# A nanobody against a translation elongation factor-like protein

Our target was a translation elongation factor-like protein: MAGDITHYFPKVKAAVFKCRVPLAIGDAVWVKGRNTDFRQTVGSMQIDRRPIERAVKGQEIGLEVFKDVHEGDGIYLAKT

Our starting nanobody, numbered sequentially along the chain like the target: EVQLVESGGGLVQAGGSLRLSCVASGITISDDNLAWYRQPPGNERDWVATIPRSIILYADSVKGRFTVSRDNAKNTLYLQMNSLEPEDTATYYCWDLDNNIWGQGTLVTVSS

Every structure and binding outcome here was computed, with no experiment to back it up.

## CDR1 and CDR2

We began with two changes in the binder's CDR1, Asp32 to Asn and Asn33 to Met. Asp32 had no regular partner, and Asn33 only grazed the target's Arg39 and Phe66. For this variant, we'd expect weaker binding than for the starting design, which remained our reference. No reliable pose emerged, so we couldn't trace the loss to a contact or to either change.

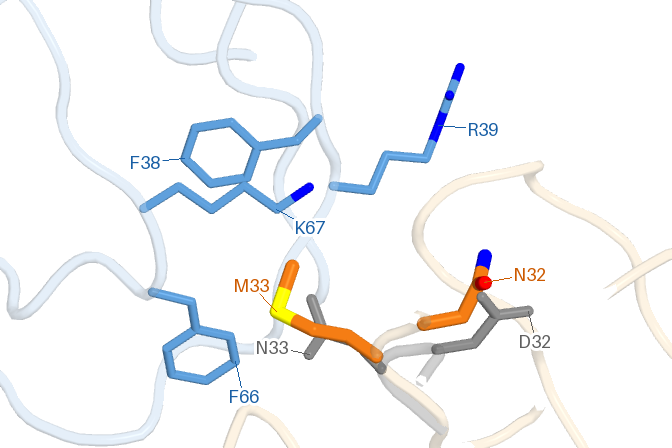
Asp32 to Asn and Asn33 to Met near the target's Arg39 and Phe66, with old side chains in gray, new ones in orange and target residues in blue. In every panel, a dashed line is a polar contact in that particular model; the text goes by what most predictions agree on, which may be fewer bonds.

Next came Pro52 to Trp in CDR2, where the proline rested against the target's Phe66. The change was predicted to be neutral for binding, and we didn't keep it. Trp52 reached the target's Lys67 as well as Phe66, and the binder's Ile55 now met Phe66 too. Apparently that extra contact wasn't enough.

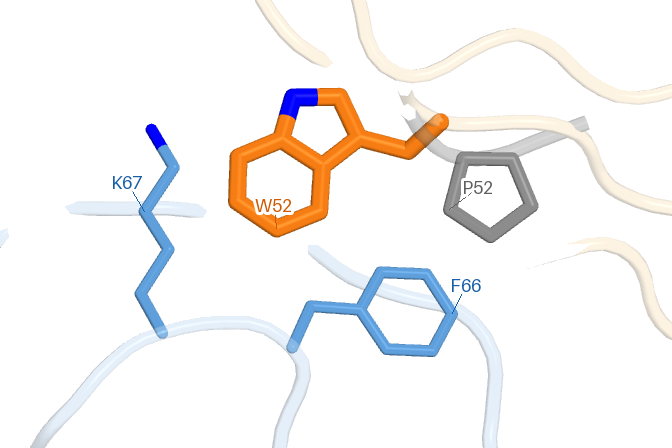
Pro52 to Trp, with the target's Phe66 and Lys67.

Again from the start, we paired Pro52 to Trp with Ile55 to Lys. Pro52 lay on the target's Phe66, while Ile55 had no lasting contact. If I had to sum up the prediction, it'd be much better, and this became the reference. Trp52 touched the same residues as last time, but Lys55 formed a salt bridge with the target's Glu64 and leaned on Phe66. Since tryptophan alone had been neutral, lysine made the difference, at least alongside it. It plausibly suited this spot by offering a positive tip to the acid and a hydrocarbon stem to the ring.

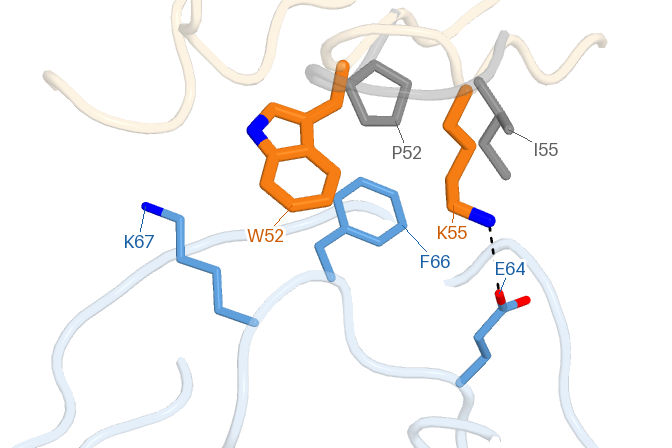
Pro52 to Trp and Ile55 to Lys, with the target's Glu64, Phe66 and Lys67.

We then changed Thr50 to Ser. This CDR2 threonine hydrogen-bonded to the target's Thr41 and touched Phe66. Introducing serine increased the predicted affinity, and we carried it forward as the reference. Ser50 kept the hydrogen bond and nestled against Thr41. The binder's Leu57 moved from Phe66 to Thr41 and Gly43, while its Tyr37 lost a hydrogen bond to the target's Gly26 backbone. Dropping a methyl group while keeping the hydroxyl may have let the loop settle more closely.

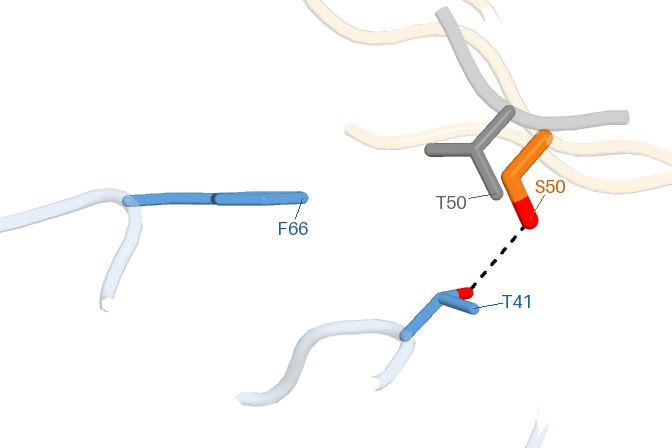
Thr50 to Ser, with the target's Thr41 and Phe66.

What about Ser50 to Gln, replacing that small partner of Thr41? For this variant, we'd expect far weaker binding than the reference's. It had no dependable pose. Glutamine can hydrogen-bond too, but it was probably too long for a space that accepted threonine and favored serine.

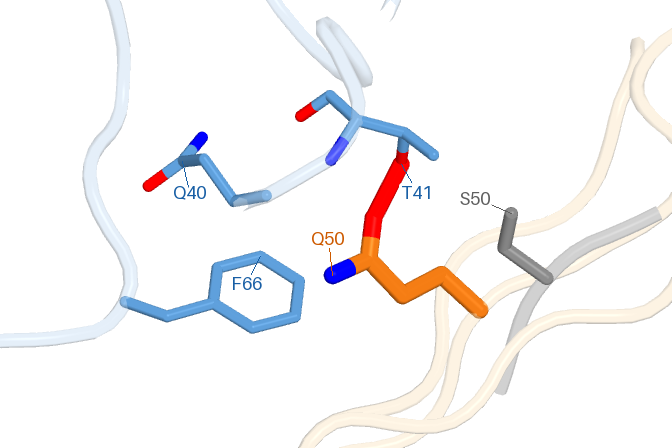
Ser50 to Gln, with the target's Gln40, Thr41 and Phe66.

## CDR3 and CDR2 along the target's strands

In CDR3, we combined Leu97 to Tyr with Asn100 to Phe. Leu97 lay against the target's Arg39 and Gln40, and Asn100 against Arg39. These changes were predicted to hurt binding badly. The nanobody couldn't be placed with confidence. The rings may have crowded this strand, though we couldn't separate their effects.

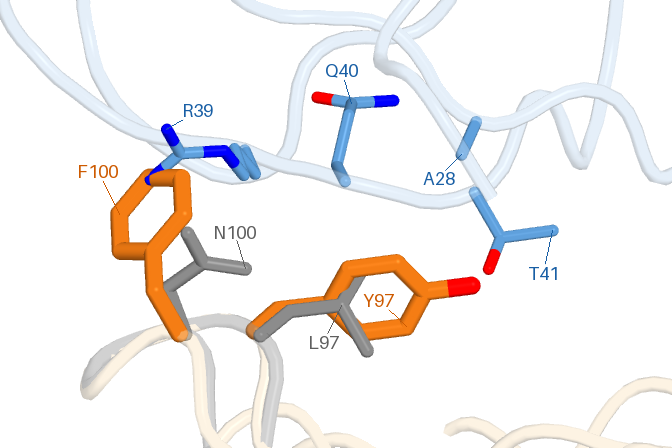
Leu97 to Tyr and Asn100 to Phe, laid onto the earlier pose, with the target's Arg39 and Gln40.

The next design took Leu57 to His, at the CDR2 position touching the target's Thr41 and Gly43. In a word, the prediction was worse. His57 kept Gly43, reached Phe66 and hydrogen-bonded to Glu64, and the binder's Tyr37 regained its bond to Gly26. But position 57 left Thr41, Ser50 no longer nestled against that residue, and Lys55 came off Phe66. The new polar contacts seemingly didn't repay the lost packing.

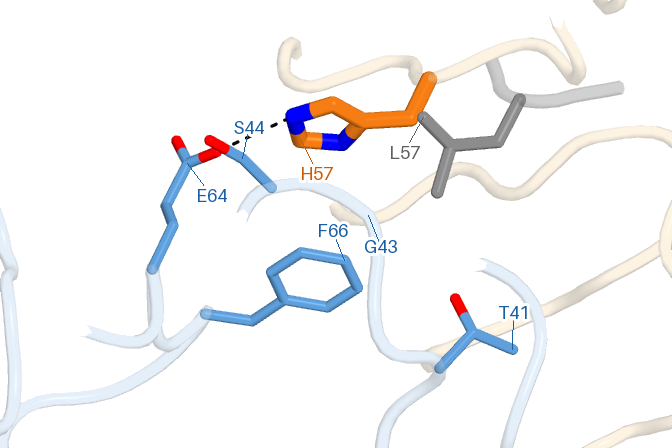
Leu57 to His, with the target's Thr41, Gly43, Glu64 and Phe66.

We then tried Leu57 to Ile with Leu97 to Phe. The first leucine covered the target's Thr41 and Gly43, the second Arg39 and Gln40. Introducing the pair sharply decreased the predicted affinity. Ile57 retained only Gly43, and Phe97 traded Arg39 for Thr41. The binder's Arg53 gained a salt bridge to Glu64, but its Lys55 left Phe66 and its Trp95 left Thr80. Both replacements were hydrophobic, so I'd suspect shape, at either position or both.

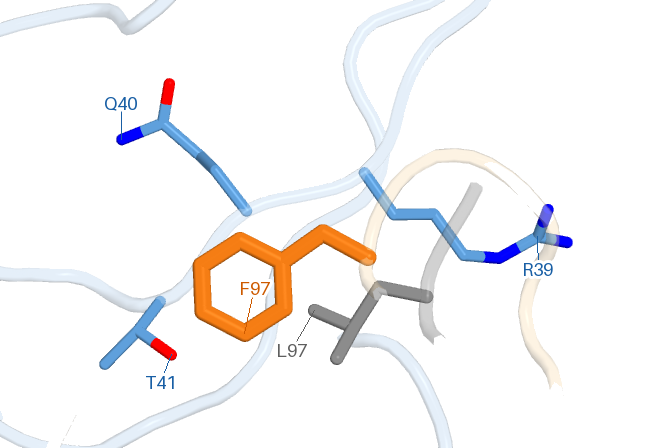
Leu97 to Phe, with the target's Arg39, Gln40 and Thr41.

Next was Trp52 to Leu, where the tryptophan sat on the target's Phe66. For this variant, we'd expect much weaker binding than the reference's. Leu52 still touched Phe66, but elsewhere the binder's Asn33 lost a hydrogen bond to the Arg39 backbone, Lys55 left Phe66 and Leu57 left Thr41. Although tryptophan had added nothing on its own, by now its broad ring may have been supporting its neighbors.

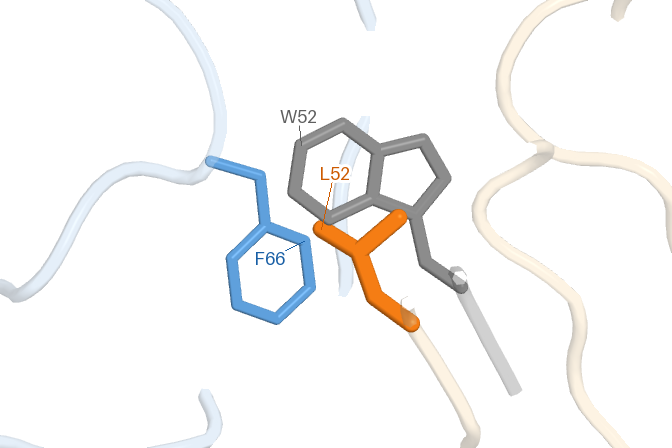
Trp52 to Leu, with the target's Phe66.

In CDR3 again, we made Leu97 to Asp and Asn100 to Asp. Both original residues touched the target's Arg39, and the leucine also met Gln40. The changes hurt predicted binding severely, and no trustworthy pose came out. An arginine nearby doesn't guarantee a salt bridge, and stripping water from these acids or losing leucine's packing may have cost too much.

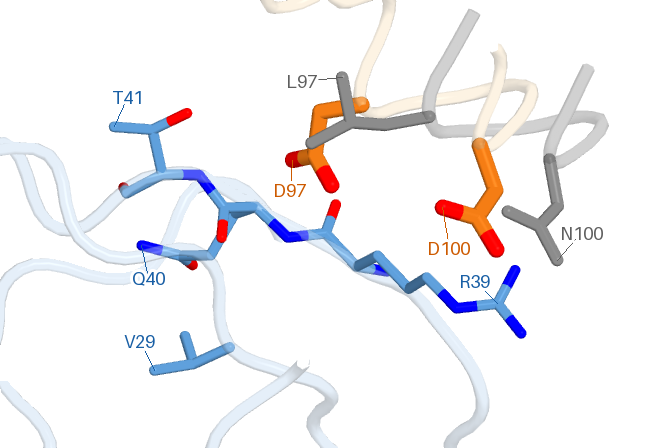
Leu97 to Asp and Asn100 to Asp, with the target's Arg39, Gln40 and Thr41.

## The loops around the target's Arg39, Thr41 and Phe66

We next combined Asn33 to Arg with Trp52 to Leu. Both old residues touched the target's Phe66, and Asn33 hydrogen-bonded to the Arg39 backbone. To sum up the prediction: far worse. There was no convincing pose to inspect. Leu52 had already done poorly alone, so this told us little about Arg33.

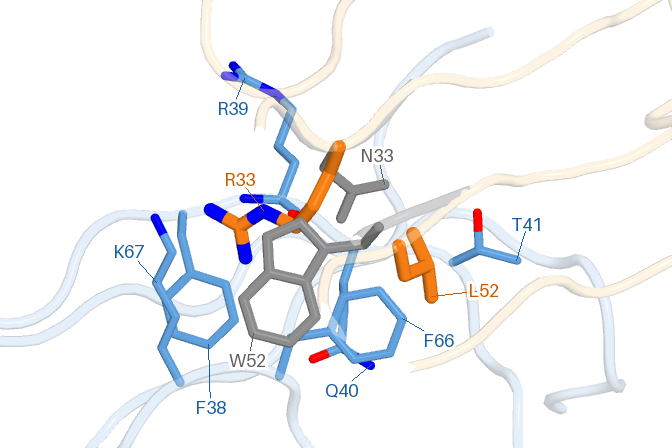
Asn33 to Arg and Trp52 to Leu, laid onto the earlier pose, with the target's Arg39 and Phe66.

Then came Asp98 to Val, at a CDR3 residue that only brushed the target's Arg39 and Lys67. Introducing valine increased the predicted affinity, giving us a new reference. Val98 itself had no persistent contact. However, the binder's Asn33 switched from the Arg39 backbone to hydrogen-bonding with Thr41's backbone and side chain. Trp52 reached Glu64, while Trp47 left Thr41 and Lys55 left Phe66. The benefit was presumably indirect, perhaps through how the loops sat.

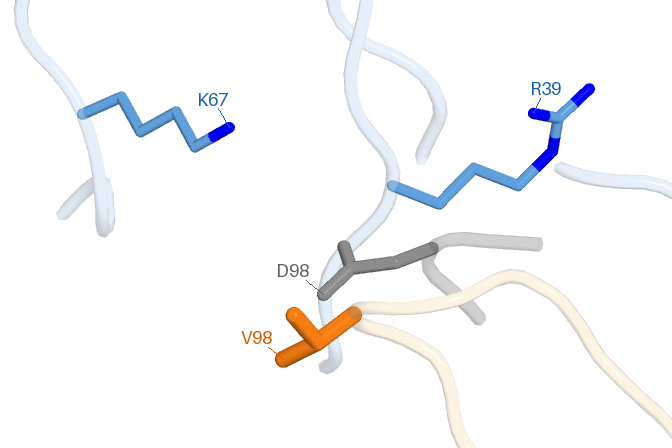
Asp98 to Val, with the target's Arg39 and Lys67.

From there we tried Asp31 to Asn with Arg53 to Asp. Asp31 had no steady partner, whereas Arg53 now formed a salt bridge with the target's Glu64, hydrogen-bonded to the Val65 backbone and lay against Phe66. For this variant, we'd expect far weaker binding than the reference's. Neither new residue held a contact, Asn33 lost its bonds to Thr41, and the binder's Asp60 came near the target's like-charged Glu53. Reversing the charge facing Glu64 seemed the likelier cause, though it wasn't tested alone.

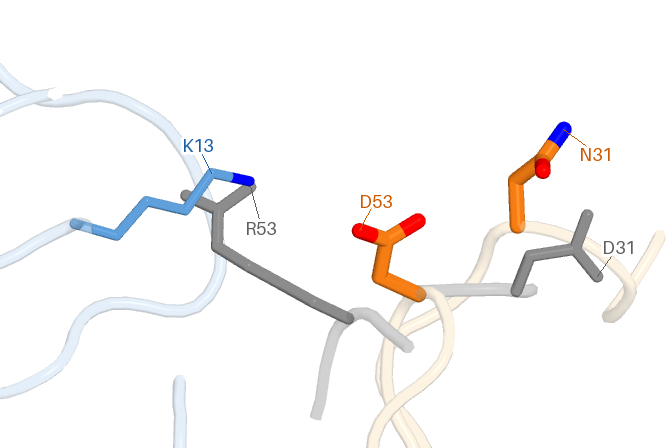
Arg53 to Asp and Asp31 to Asn, with the old binder laid onto the new pose and the target's Lys13 drawn.

Our next design changed only Leu97 to Lys, where leucine now touched just the target's Gln40. This was predicted to hurt binding greatly, and it left no credible pose. A positive charge near Arg39 may have been unwelcome. Taken with the earlier replacements, it suggested a preference for a medium-sized, nonpolar side chain.

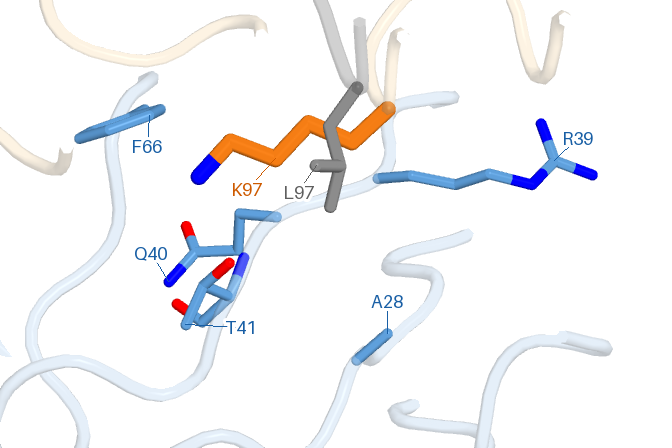
Leu97 to Lys, laid onto the earlier pose, with the target's Arg39, Gln40 and Thr41.

We then paired Asp31 to Asn with Asn33 to Gln. Asp31 made no stable contact, while Asn33 hydrogen-bonded to the target's Thr41 and touched Phe66. My summary of the prediction would be much worse. Asn31 stayed unengaged, and Gln33 kept those interactions and added Gln40, although the binder's Arg53 came off Phe66. The contacts didn't really explain so large a drop.

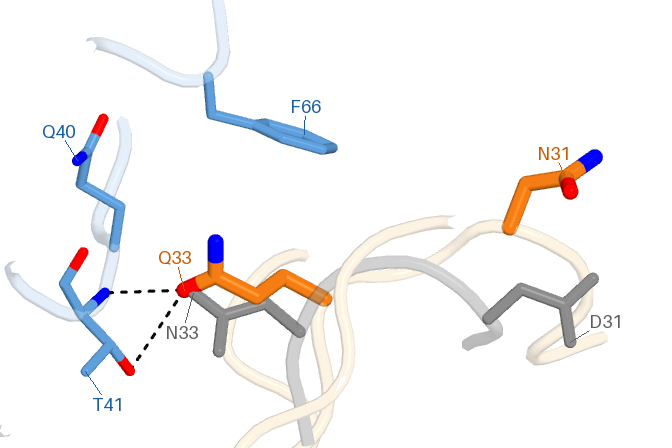
Asp31 to Asn and Asn33 to Gln, with the target's Gln40, Thr41 and Phe66.

We also made Asn33 to Gln alone, replacing the same partner of Thr41 and Phe66. Introducing it greatly decreased the predicted affinity, so this change was enough by itself. Gln33 touched Gln40 and Phe66, but the pose shifted and the Thr41 hydrogen bonds disappeared. The binder's Trp52 left Glu64, and Arg53 again left Phe66. Across both glutamine designs, the extra methylene probably made the amide too long to fit without disturbing CDR2.

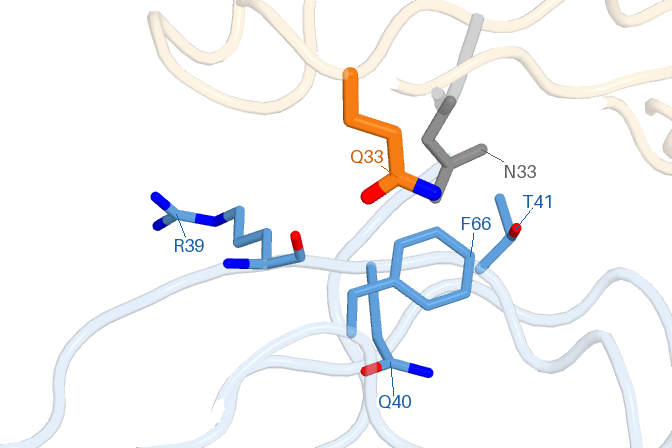
Asn33 to Gln, with the target's Arg39, Gln40, Thr41 and Phe66.

## The whole interface

The best design carried Thr50 to Ser, Pro52 to Trp, Ile55 to Lys and Asp98 to Val. Its modelled interface was confident, and its predicted binding was far better than the start's.

Its sequence was: EVQLVESGGGLVQAGGSLRLSCVASGITISDDNLAWYRQPPGNERDWVASIWRSKILYADSVKGRFTVSRDNAKNTLYLQMNSLEPEDTATYYCWDLVNNIWGQGTLVTVSS

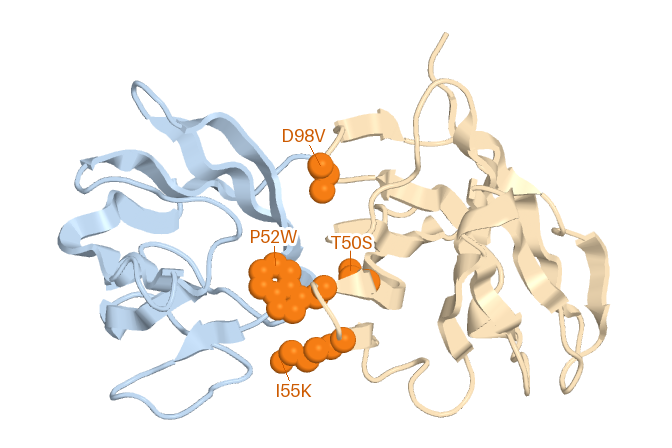
The final complex, with the target in pale blue, the binder in pale orange and the side chains that differ from the start as orange spheres.

So what did this target want? At its Thr41, the predictions favored short hydrogen-bonding partners, the binder's Asn33 and Ser50. Around its Glu64 and Phe66, they favored a broad aromatic at binder position 52 and positive charge in CDR2. Lys55 brought the large gain, though Arg53 held the salt bridge in the final model.

They also favored leucine at 57, against the target's Ile25 and Gly43, and at 97, against Gln40, with valine at 98 apparently helping indirectly. Asn100 touched the target's Arg39 but was never changed alone. The binder's Tyr37, Arg45, Trp95 and Trp102 gathered on the target's Thr80, with Trp95 also on Ala28 and Trp47 on Gly26, and none of these was varied.

The predictions argued against glutamine at 33 or 50, leucine at 52, histidine at 57 and lysine at 97. Less directly, from paired changes, they discouraged an acid at 53 and rings or acids at 97 and 100. Overall, they favored side chains that fitted well with their neighbors over ones that simply added a contact.